Target, a SnoaL-like domain-containing protein from Massarineae: MKLFPILSSTALFLSGVHAIAAGPSTREAITDTLLTFYRSLDLKSESLLRSTTTPDLVFDGTAFASIGVGAPDPMVGQDVIAPALIASLPMTTSHNLANLRVVFHLEGAKANVTAYVLAYHYKLLSEPAESTSNVYLMSNFVEGLARRESGVWKLERVRLEPFFQSGNLEVMGLGA

Starting binder, a 112-residue nanobody: EVQLVESGGGLVQAGGSLRLSCVASGIDIKLLRVAWYRQPPGNERDWVATINFFFVKYADSVKGRFTVSRDNAKNTLYLQMNSLEPEDTATYYCWDGTSKIWGQGTLVTVSS

The predicted pose of the binder on its target:
């Protein structure tokens, strides 16, 4: 019985799998989770957002009180947050992340992932506008708390801290 | 079908406090842009505050005295009114920006 033609194919496959298994580091996987979370907002994809977050997700925007726009209480639960967050951003958006950093917790099952976010919001128009009246810009720090869940890193908490805002807040629907 | 029901209005002395509630049915208040409006006797309806997922914004006349919050478990929006003045006398309404539905209103009377 020739086990080795199969094992040789397996070994060649394992060599290819080993190259695939040397894919993203843990740090890369965690940063990819945060990047995908923001990509989901720009794509308006609730399913993609859910794939990056835990069922017990907490979303905390309370720090926005410091820039005079007020702040809702933190929202708790993926089933509440995911549809609400997507529905709140119906306009065209572009979330741009920089200064990504990962700090591992001692036990290795959790990590803080942080970034600077520059979020552009554009009012949907039948034709492009040439003024900033159709644009709202939010610059903020994001702190995600990621945990490993069934081999995948997911966000259990997202906290925002504002830097500044610019443009027309009516793009966000706050003018009544 | 969407319904909004305000409650908590009443008579209060100047300098006092009152909490209004707006209970939503047929829609999740956590997914909404929701506002408080008020209509003083004999006057037009004035905007008070709006809350959405990210922010809350207040009219200048109430900023620092009024606070909007919500309780998602009860599907309820709150308006906490402090340091009430006679000028705050009005019928208070909640409004849902998605469905364009108004509540029935609750009367607040502030006596001097």
């Amino acid at each position: 019985m020739k086990l080795f033609p199969i094992l040789s194919s397996t070994a060649l496959f394992l060599s290819g799998v080993h190259a695939i298994a040397a894919g993203p580091s843990t740090r890369e996987a965690i940063t990819d989770t945060l990047l995908t979370f923001y990509r989901s907002l720009d794509l308006k994809s609730e399913s993609l957002l859910r794939s990056t977050t835990t069922p017990d997700l907490v979303f905390d925007g309370t720090a926005f009180a410091s820039i005079g726009v007020g702040a809702p209480d933190p929202m708790v639960g993926q089933d509440v947050i995911a549809p609400a967050l997507i529905a709140s951003l119906p306009m065209t958006t572009s979330h741009n992340l920089a200064n990504l950093r990962v700090v591992f917790h001692l036990e290795g099952a959790k990590a803080n992932v942080t970034a600077y976010v520059l979020a552009y919001h554009y009012k949907l128009l039948s034709e492009p506008a040439e003024s900033t009246s159709n644009v709202y810009l939010m610059s903020n720090f994001v702190e995600g708390l990621a945990r490993r869940e069934s081999g995948v890193w997911k966000l259990e908490r997202v906290r925002l801290e504002p830097f500044f805002q610019s443009g027309n807040l009516e793009v966000m629907g706050l003018g009544a | 079908e969407v319904q909004l029901v305000e409650s908590g209005g009443g008579l209060v002395q100047a300098g006092g406090s009152l909490r209004l509630s707006c209970v939503a049915s047929g829609i999740d208040i956590k997914l909404l842009r929701v506002a408080w409006y008020r209509q003083p006797p004999g006057n037009e309806r004035d905007w008070v505050a709006t809350i959405n997922f990210f922010f809350v914004k207040y009219a200048d006349s109430v900023k620092g005295r009024f606070t909007v919050s919500r309780d998602n478990a009860k599907n309820t929006l709150y308006l906490q009114m402090n340091s009430l003045e006679p000028e705050d006398t009005a019928t208070y309404y909640c409004w849902d920006g998605t469905s364009k539905i108004w509540g029935q209103g609750t009367l607040v009377t502030v006596s001097s």

The site is a largely hydrophobic patch of the target, where strand residues Phe59, Tyr136 and Met138 adjoin a helix spanning Val80 to Ser88, a loop around Gly70 and the C-terminal tail. The nanobody meets it mainly through CDR2. Residues are numbered sequentially along each chain, without an antibody scheme.

All structures and effects here come from a prediction model, and real binding may differ. Each step mutates the binder and is compared with the reference, the best design so far.

Q: What does p.Lys30Ala/p.Asn52Val do to the starting binder?

A: Predicted binding is much stronger, and this becomes the reference. In CDR1, Lys30 lay against the target's Val80, which alanine only grazes. In CDR2, Val52 gives up asparagine's hydrogen bond to the target's Met172 backbone, keeps Leu174 and adds Ser88. The binder's Thr50 gains a hydrogen bond to the target's Leu174 backbone. Less polar side chains plausibly suit this greasy surface, though neither mutation is tested alone.

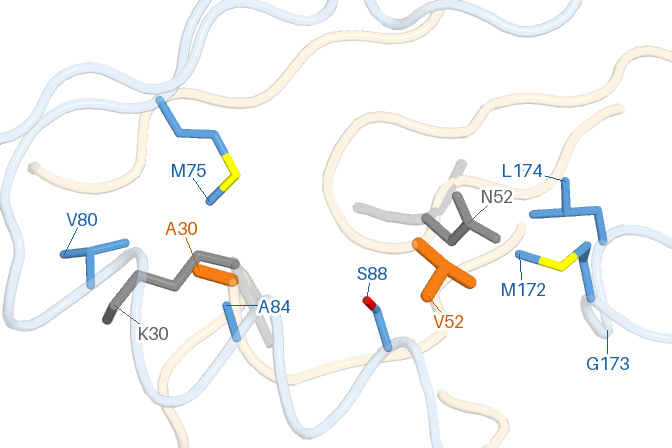
Close-up of p.Lys30Ala/p.Asn52Val near target Val80, Ser88 and Leu174, with old side chains gray, new ones orange and target residues blue. In every panel, a dashed line is a polar contact in that particular model; the description keeps to bonds found in a majority of the models.

Q: How does p.Ala30Met/p.Leu31Trp fare in CDR1?

A: It is a poorer predicted binder and is dropped. Met30 settles against the target's Met75 and Val80, while Trp31 covers Pro83 and Ala84 just as leucine did. The binder's Thr50 loses its hydrogen bond, so the added bulk may shift the fit.

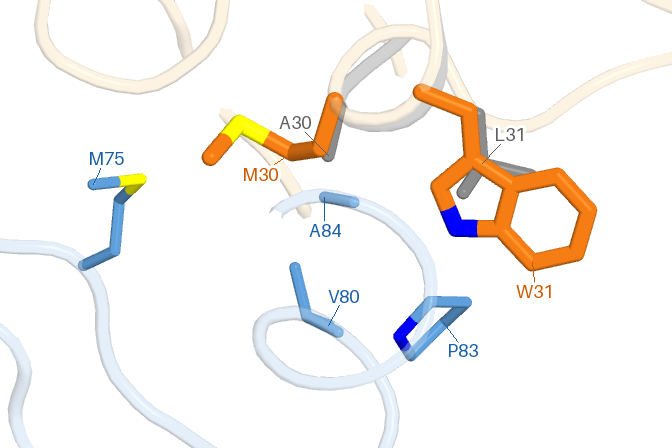
The p.Ala30Met/p.Leu31Trp pair beside target Met75, Val80, Pro83 and Ala84.

Q: What follows from p.Phe55Met in CDR2?

A: The mutation is predicted to be beneficial and joins the reference. Phenylalanine touched the target's Val69, Met172 and Leu174; methionine trades Met172 for Tyr136 and Met138. A flexible hydrophobic chain probably reaches these strand residues more easily than a rigid ring. The hydrogen bond from binder Thr50 moves to the target's Gly175 backbone.

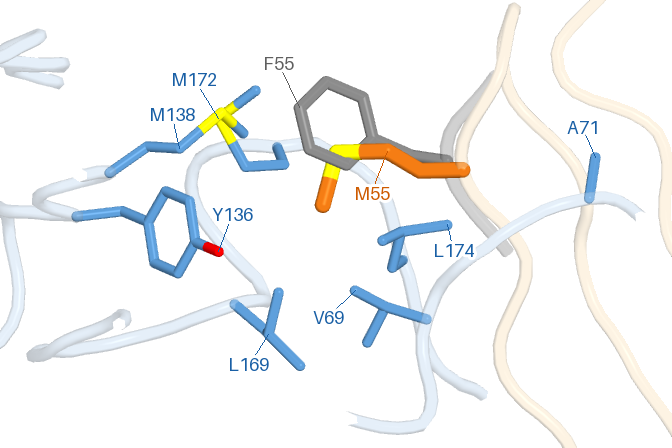
Here p.Phe55Met sits among target Val69, Tyr136, Met138, Met172 and Leu174.

Q: And p.Phe53Trp, in the same loop?

A: This variant is expected to be a much weaker binder. Phe53 nestles among the target's Phe59, Met75, Ile81, Ala84, Leu85 and Ser88. Tryptophan keeps all but Ile81, while the binder's Trp47 and Thr50 both lose hold of target Gly175. The larger ring may not seat properly.

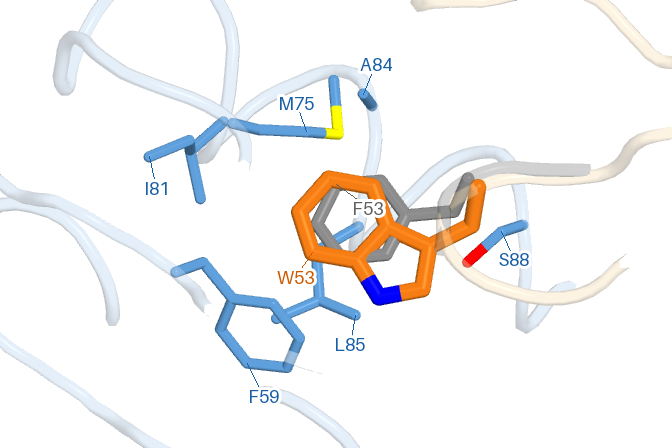
A view of p.Phe53Trp with target Phe59, Met75, Ile81 and Leu85.

Q: What about p.Phe53Ser/p.Phe54Tyr?

A: The pair is predicted to be neutral, so the reference stays. Ser53 only brushes the hollow that phenylalanine filled. Tyr54 keeps the target's Phe59, Gly61, Phe64 and Leu160 and a backbone hydrogen bond with Ala71, exchanging Met138 for Leu85. Tyrosine might compensate, but the contacts do not explain why losing so much at 53 costs nothing overall.

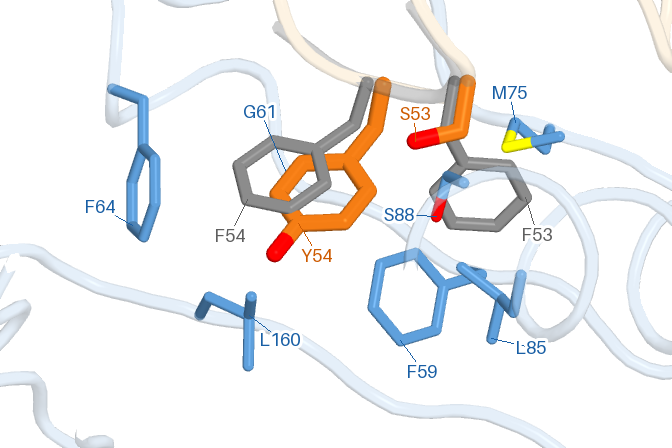
The p.Phe53Ser/p.Phe54Tyr pair against target Phe59, Phe64, Leu85 and Leu160.

Q: What is the effect of p.Asp28Pro/p.Ser99Asn?

A: Predicted binding is stronger, and both mutations are carried forward. Neither position 28 in CDR1 nor 99 in CDR3 steadily touches the target, before or after, so contacts offer no explanation. Proline might stiffen CDR1, but that is conjecture.

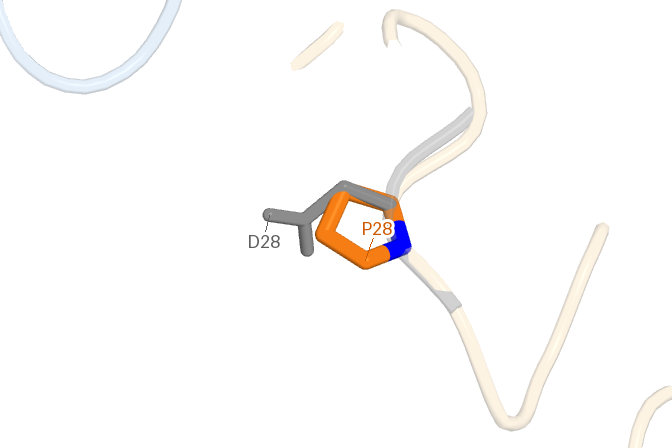
Close-up of p.Asp28Pro, with no target residue near enough to draw.

Q: How does p.Pro28Glu/p.Val34Ile compare?

A: It is predicted to be tolerated, without gain, and is not kept. Both CDR1 positions remain free of steady target contact. Since proline goes without a net cost, loop stiffening looks a doubtful account of the previous step.

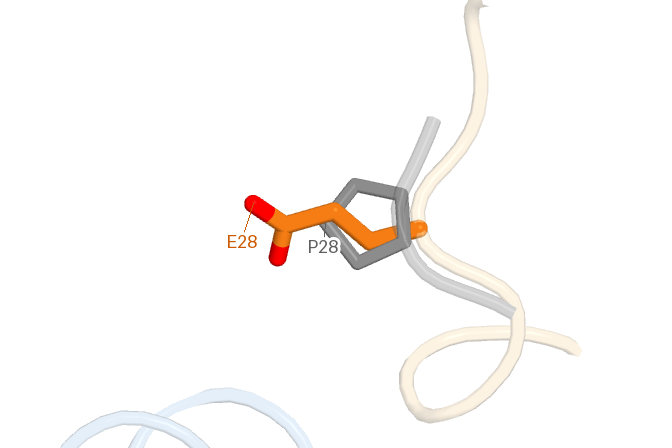
Close-up of p.Pro28Glu, with no target residue in drawing range.

Q: What happens with p.Leu31Gln/p.Phe54His?

A: Predicted binding is about the same, leaving the reference in place. Gln31 rests on the target's Pro83 and Ala84 as leucine did. His54 retains the Ala71 backbone bond and all of phenylalanine's target partners except Met138. A flat ring, even a more polar one, seems sufficient here.

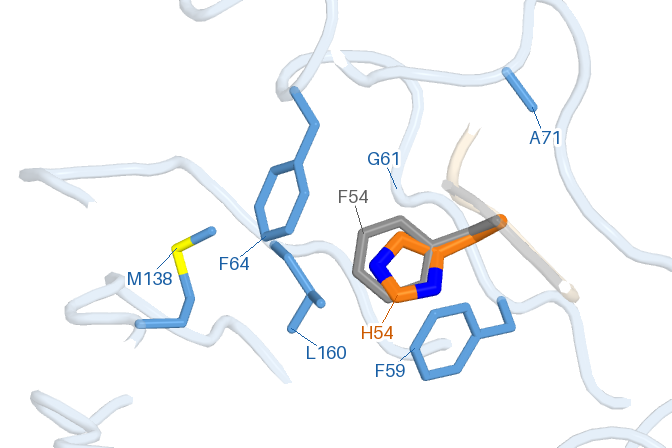
Here p.Phe54His faces target Phe59, Phe64, Ala71 and Met138.

Q: Where does p.Val56Tyr/p.Lys57Tyr lead?

A: These CDR2 mutations are predicted to be severely damaging. Tyr56 keeps a backbone hydrogen bond with the target's Val69 but moves from Gly70 to Ala71 and Pro72. Tyr57 adds target Val69 to lysine's partners, Leu169 and Leu174. The binder's Arg33, Trp47 and Thr50 all lose contacts with the target's tail, suggesting that one or both rings disturb it.

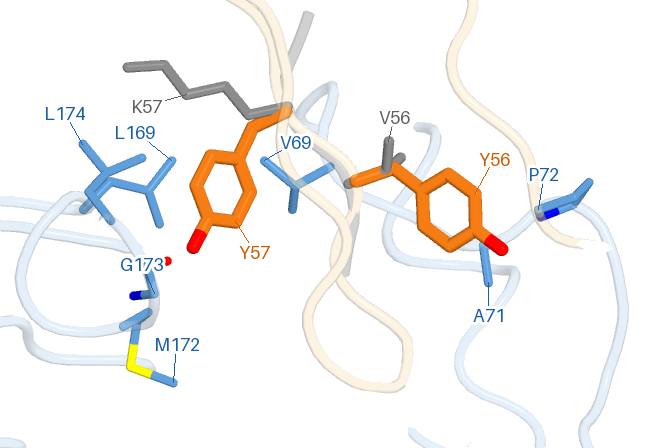
The p.Val56Tyr/p.Lys57Tyr pair near target Val69, Pro72, Leu169 and Leu174.

Q: What does p.Arg33Trp do in CDR1?

A: A weaker binder is expected. Arginine hydrogen-bonds to the target's Gly173 backbone. Tryptophan loses that bond and spreads over Pro90, Met91, Met172 and Gly173, while binder Thr50 loses its bond to Gly175. The wider hydrophobic contact may come at the price of displacing the tail.

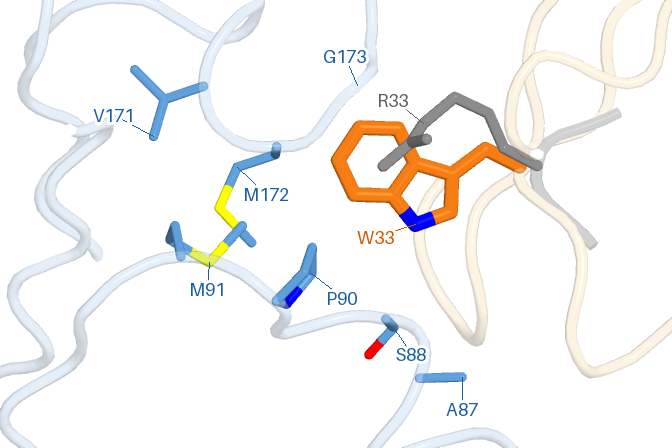
A view of p.Arg33Trp with target Pro90, Met91, Met172 and Gly173.

Q: How does p.Phe54Tyr/p.Lys57Phe turn out?

A: Predicted binding is far weaker. Tyr54 keeps its target partners apart from Met138, and Phe57 adds target Val69. The binder's Arg33 shifts its bond from target Gly173 to Met172, and its Trp47 leaves Ala176. Tyr54 was tolerated in another pairing, so suspicion falls on the ring at 57.

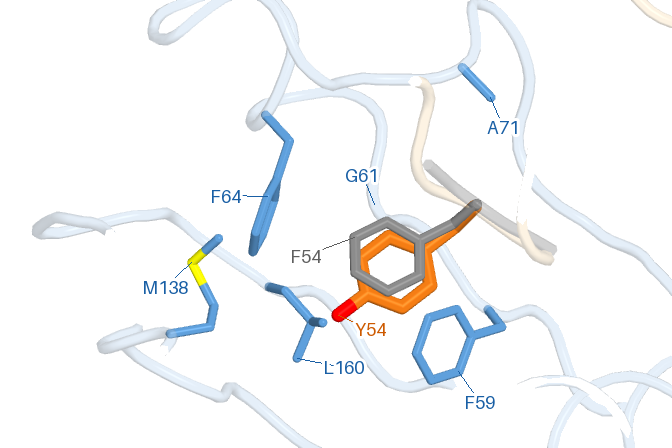
Close-up of p.Phe54Tyr beside target Phe59, Phe64, Ala71 and Leu160.

Q: What comes of p.Leu31Gln/p.Arg33Asp?

A: The step is predicted to be neutral and is not adopted. Gln31 again lies on the target's Pro83 and Ala84, while Asp33 makes no hydrogen bond and scarcely reaches Gly173. Arginine's bond thus looks dispensable, which points to bulk as tryptophan's likelier problem.

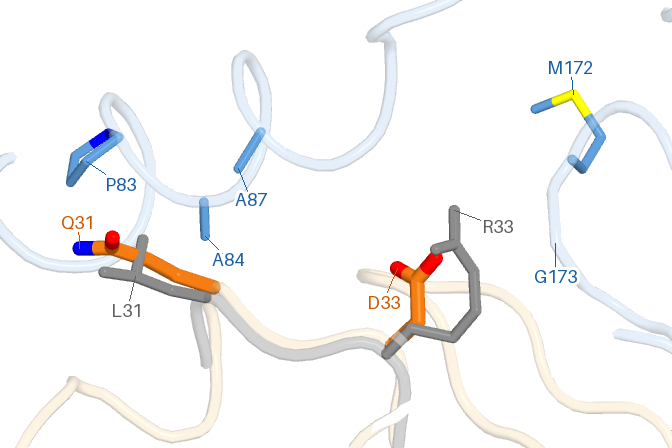
The p.Leu31Gln/p.Arg33Asp pair near target Pro83, Ala84 and Gly173.

Q: What about p.Leu31Gly/p.Val56Asp?

A: It is a much poorer predicted binder. Gly31 loses the target's Pro83 and only skims Ala84 and Ala87. Asp56 holds the backbone bond with target Val69 but lets go of Gly70, and binder Thr50 loses its bond. Lost packing, a charge beside a nonpolar loop, or both could be responsible.

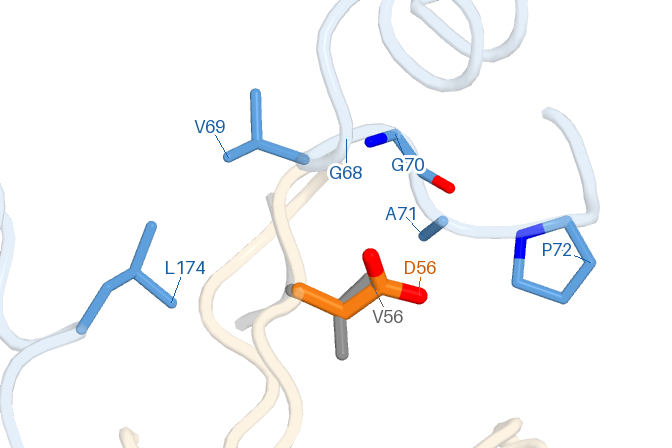
Here p.Val56Asp lies by target Val69, Gly70 and Ala71.

Q: What is the result of p.Phe53Trp/p.Phe54Arg?

A: The pair is predicted to be highly deleterious. The model cannot place this binder reliably, so new contacts are unknown. Trp53 alone was already costly, and arginine would bring a charge to where Phe54 met the target's Phe59, Phe64 and Leu160, but its share cannot be separated.

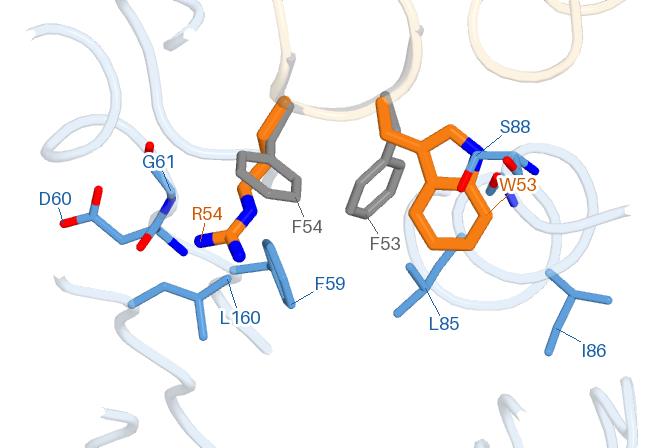
The p.Phe53Trp/p.Phe54Arg variant laid onto the earlier design's pose, near target Phe59, Leu85 and Leu160.

Q: How does p.Ala30Pro/p.Phe53Val fare?

A: Predicted binding is weaker, and the reference stands. Pro30 sits against the target's Val80, while Val53 loses Phe59 and Ile81. The binder's Arg33 and Thr50 both lose their hydrogen bonds to the tail. Because serine at 53 was tolerated in a pair, smaller size is an incomplete explanation; proline may also distort CDR1.

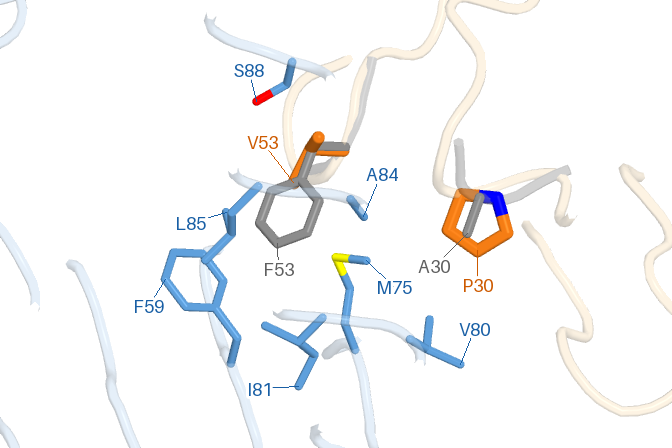
The p.Ala30Pro/p.Phe53Val pair with target Phe59, Val80, Ile81 and Leu85.

The best design overall carries p.Asp28Pro/p.Lys30Ala/p.Asn52Val/p.Phe55Met/p.Ser99Asn. It is expected to be a much stronger binder than the start, and its interface is modelled with confidence.

Final sequence: EVQLVESGGGLVQAGGSLRLSCVASGIPIALLRVAWYRQPPGNERDWVATIVFFMVKYADSVKGRFTVSRDNAKNTLYLQMNSLEPEDTATYYCWDGTNKIWGQGTLVTVSS

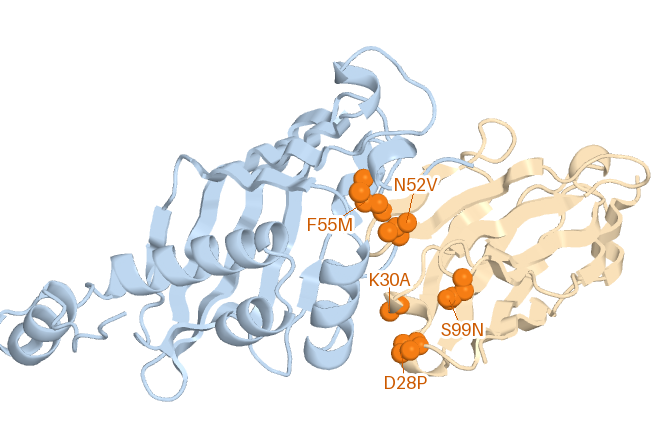
The whole final complex, target pale blue and binder pale orange, with side chains that differ from the start as orange spheres.

Q: What does this target want from a binder?

A: The predictions favor a mostly hydrophobic CDR2 of moderate bulk. Binder Val52, introduced along with Ala30, meets the target's Ser88 and Leu174. Phe53 fills the hollow beside the helix, although serine passes when paired with Tyr54. Position 54 suits a flat ring against target Phe59 and Phe64, and 55 prefers flexible methionine reaching Tyr136 and Met138. Binder Val56 and Lys57 are best retained, and 31 accepts leucine or glutamine.

Backbone hydrogen bonds join binder 54 and 56 to target Ala71 and Val69, and Thr50 holds the tail's backbone, a bond missing from many of the poorer predicted binders. The predictions disfavor tryptophan at 33 or 53 and, on evidence from pairs only, rings at 56 or 57, extra bulk at 30 and 31, and Gly31 with Asp56. Touching more of the target does not by itself bring stronger predicted binding.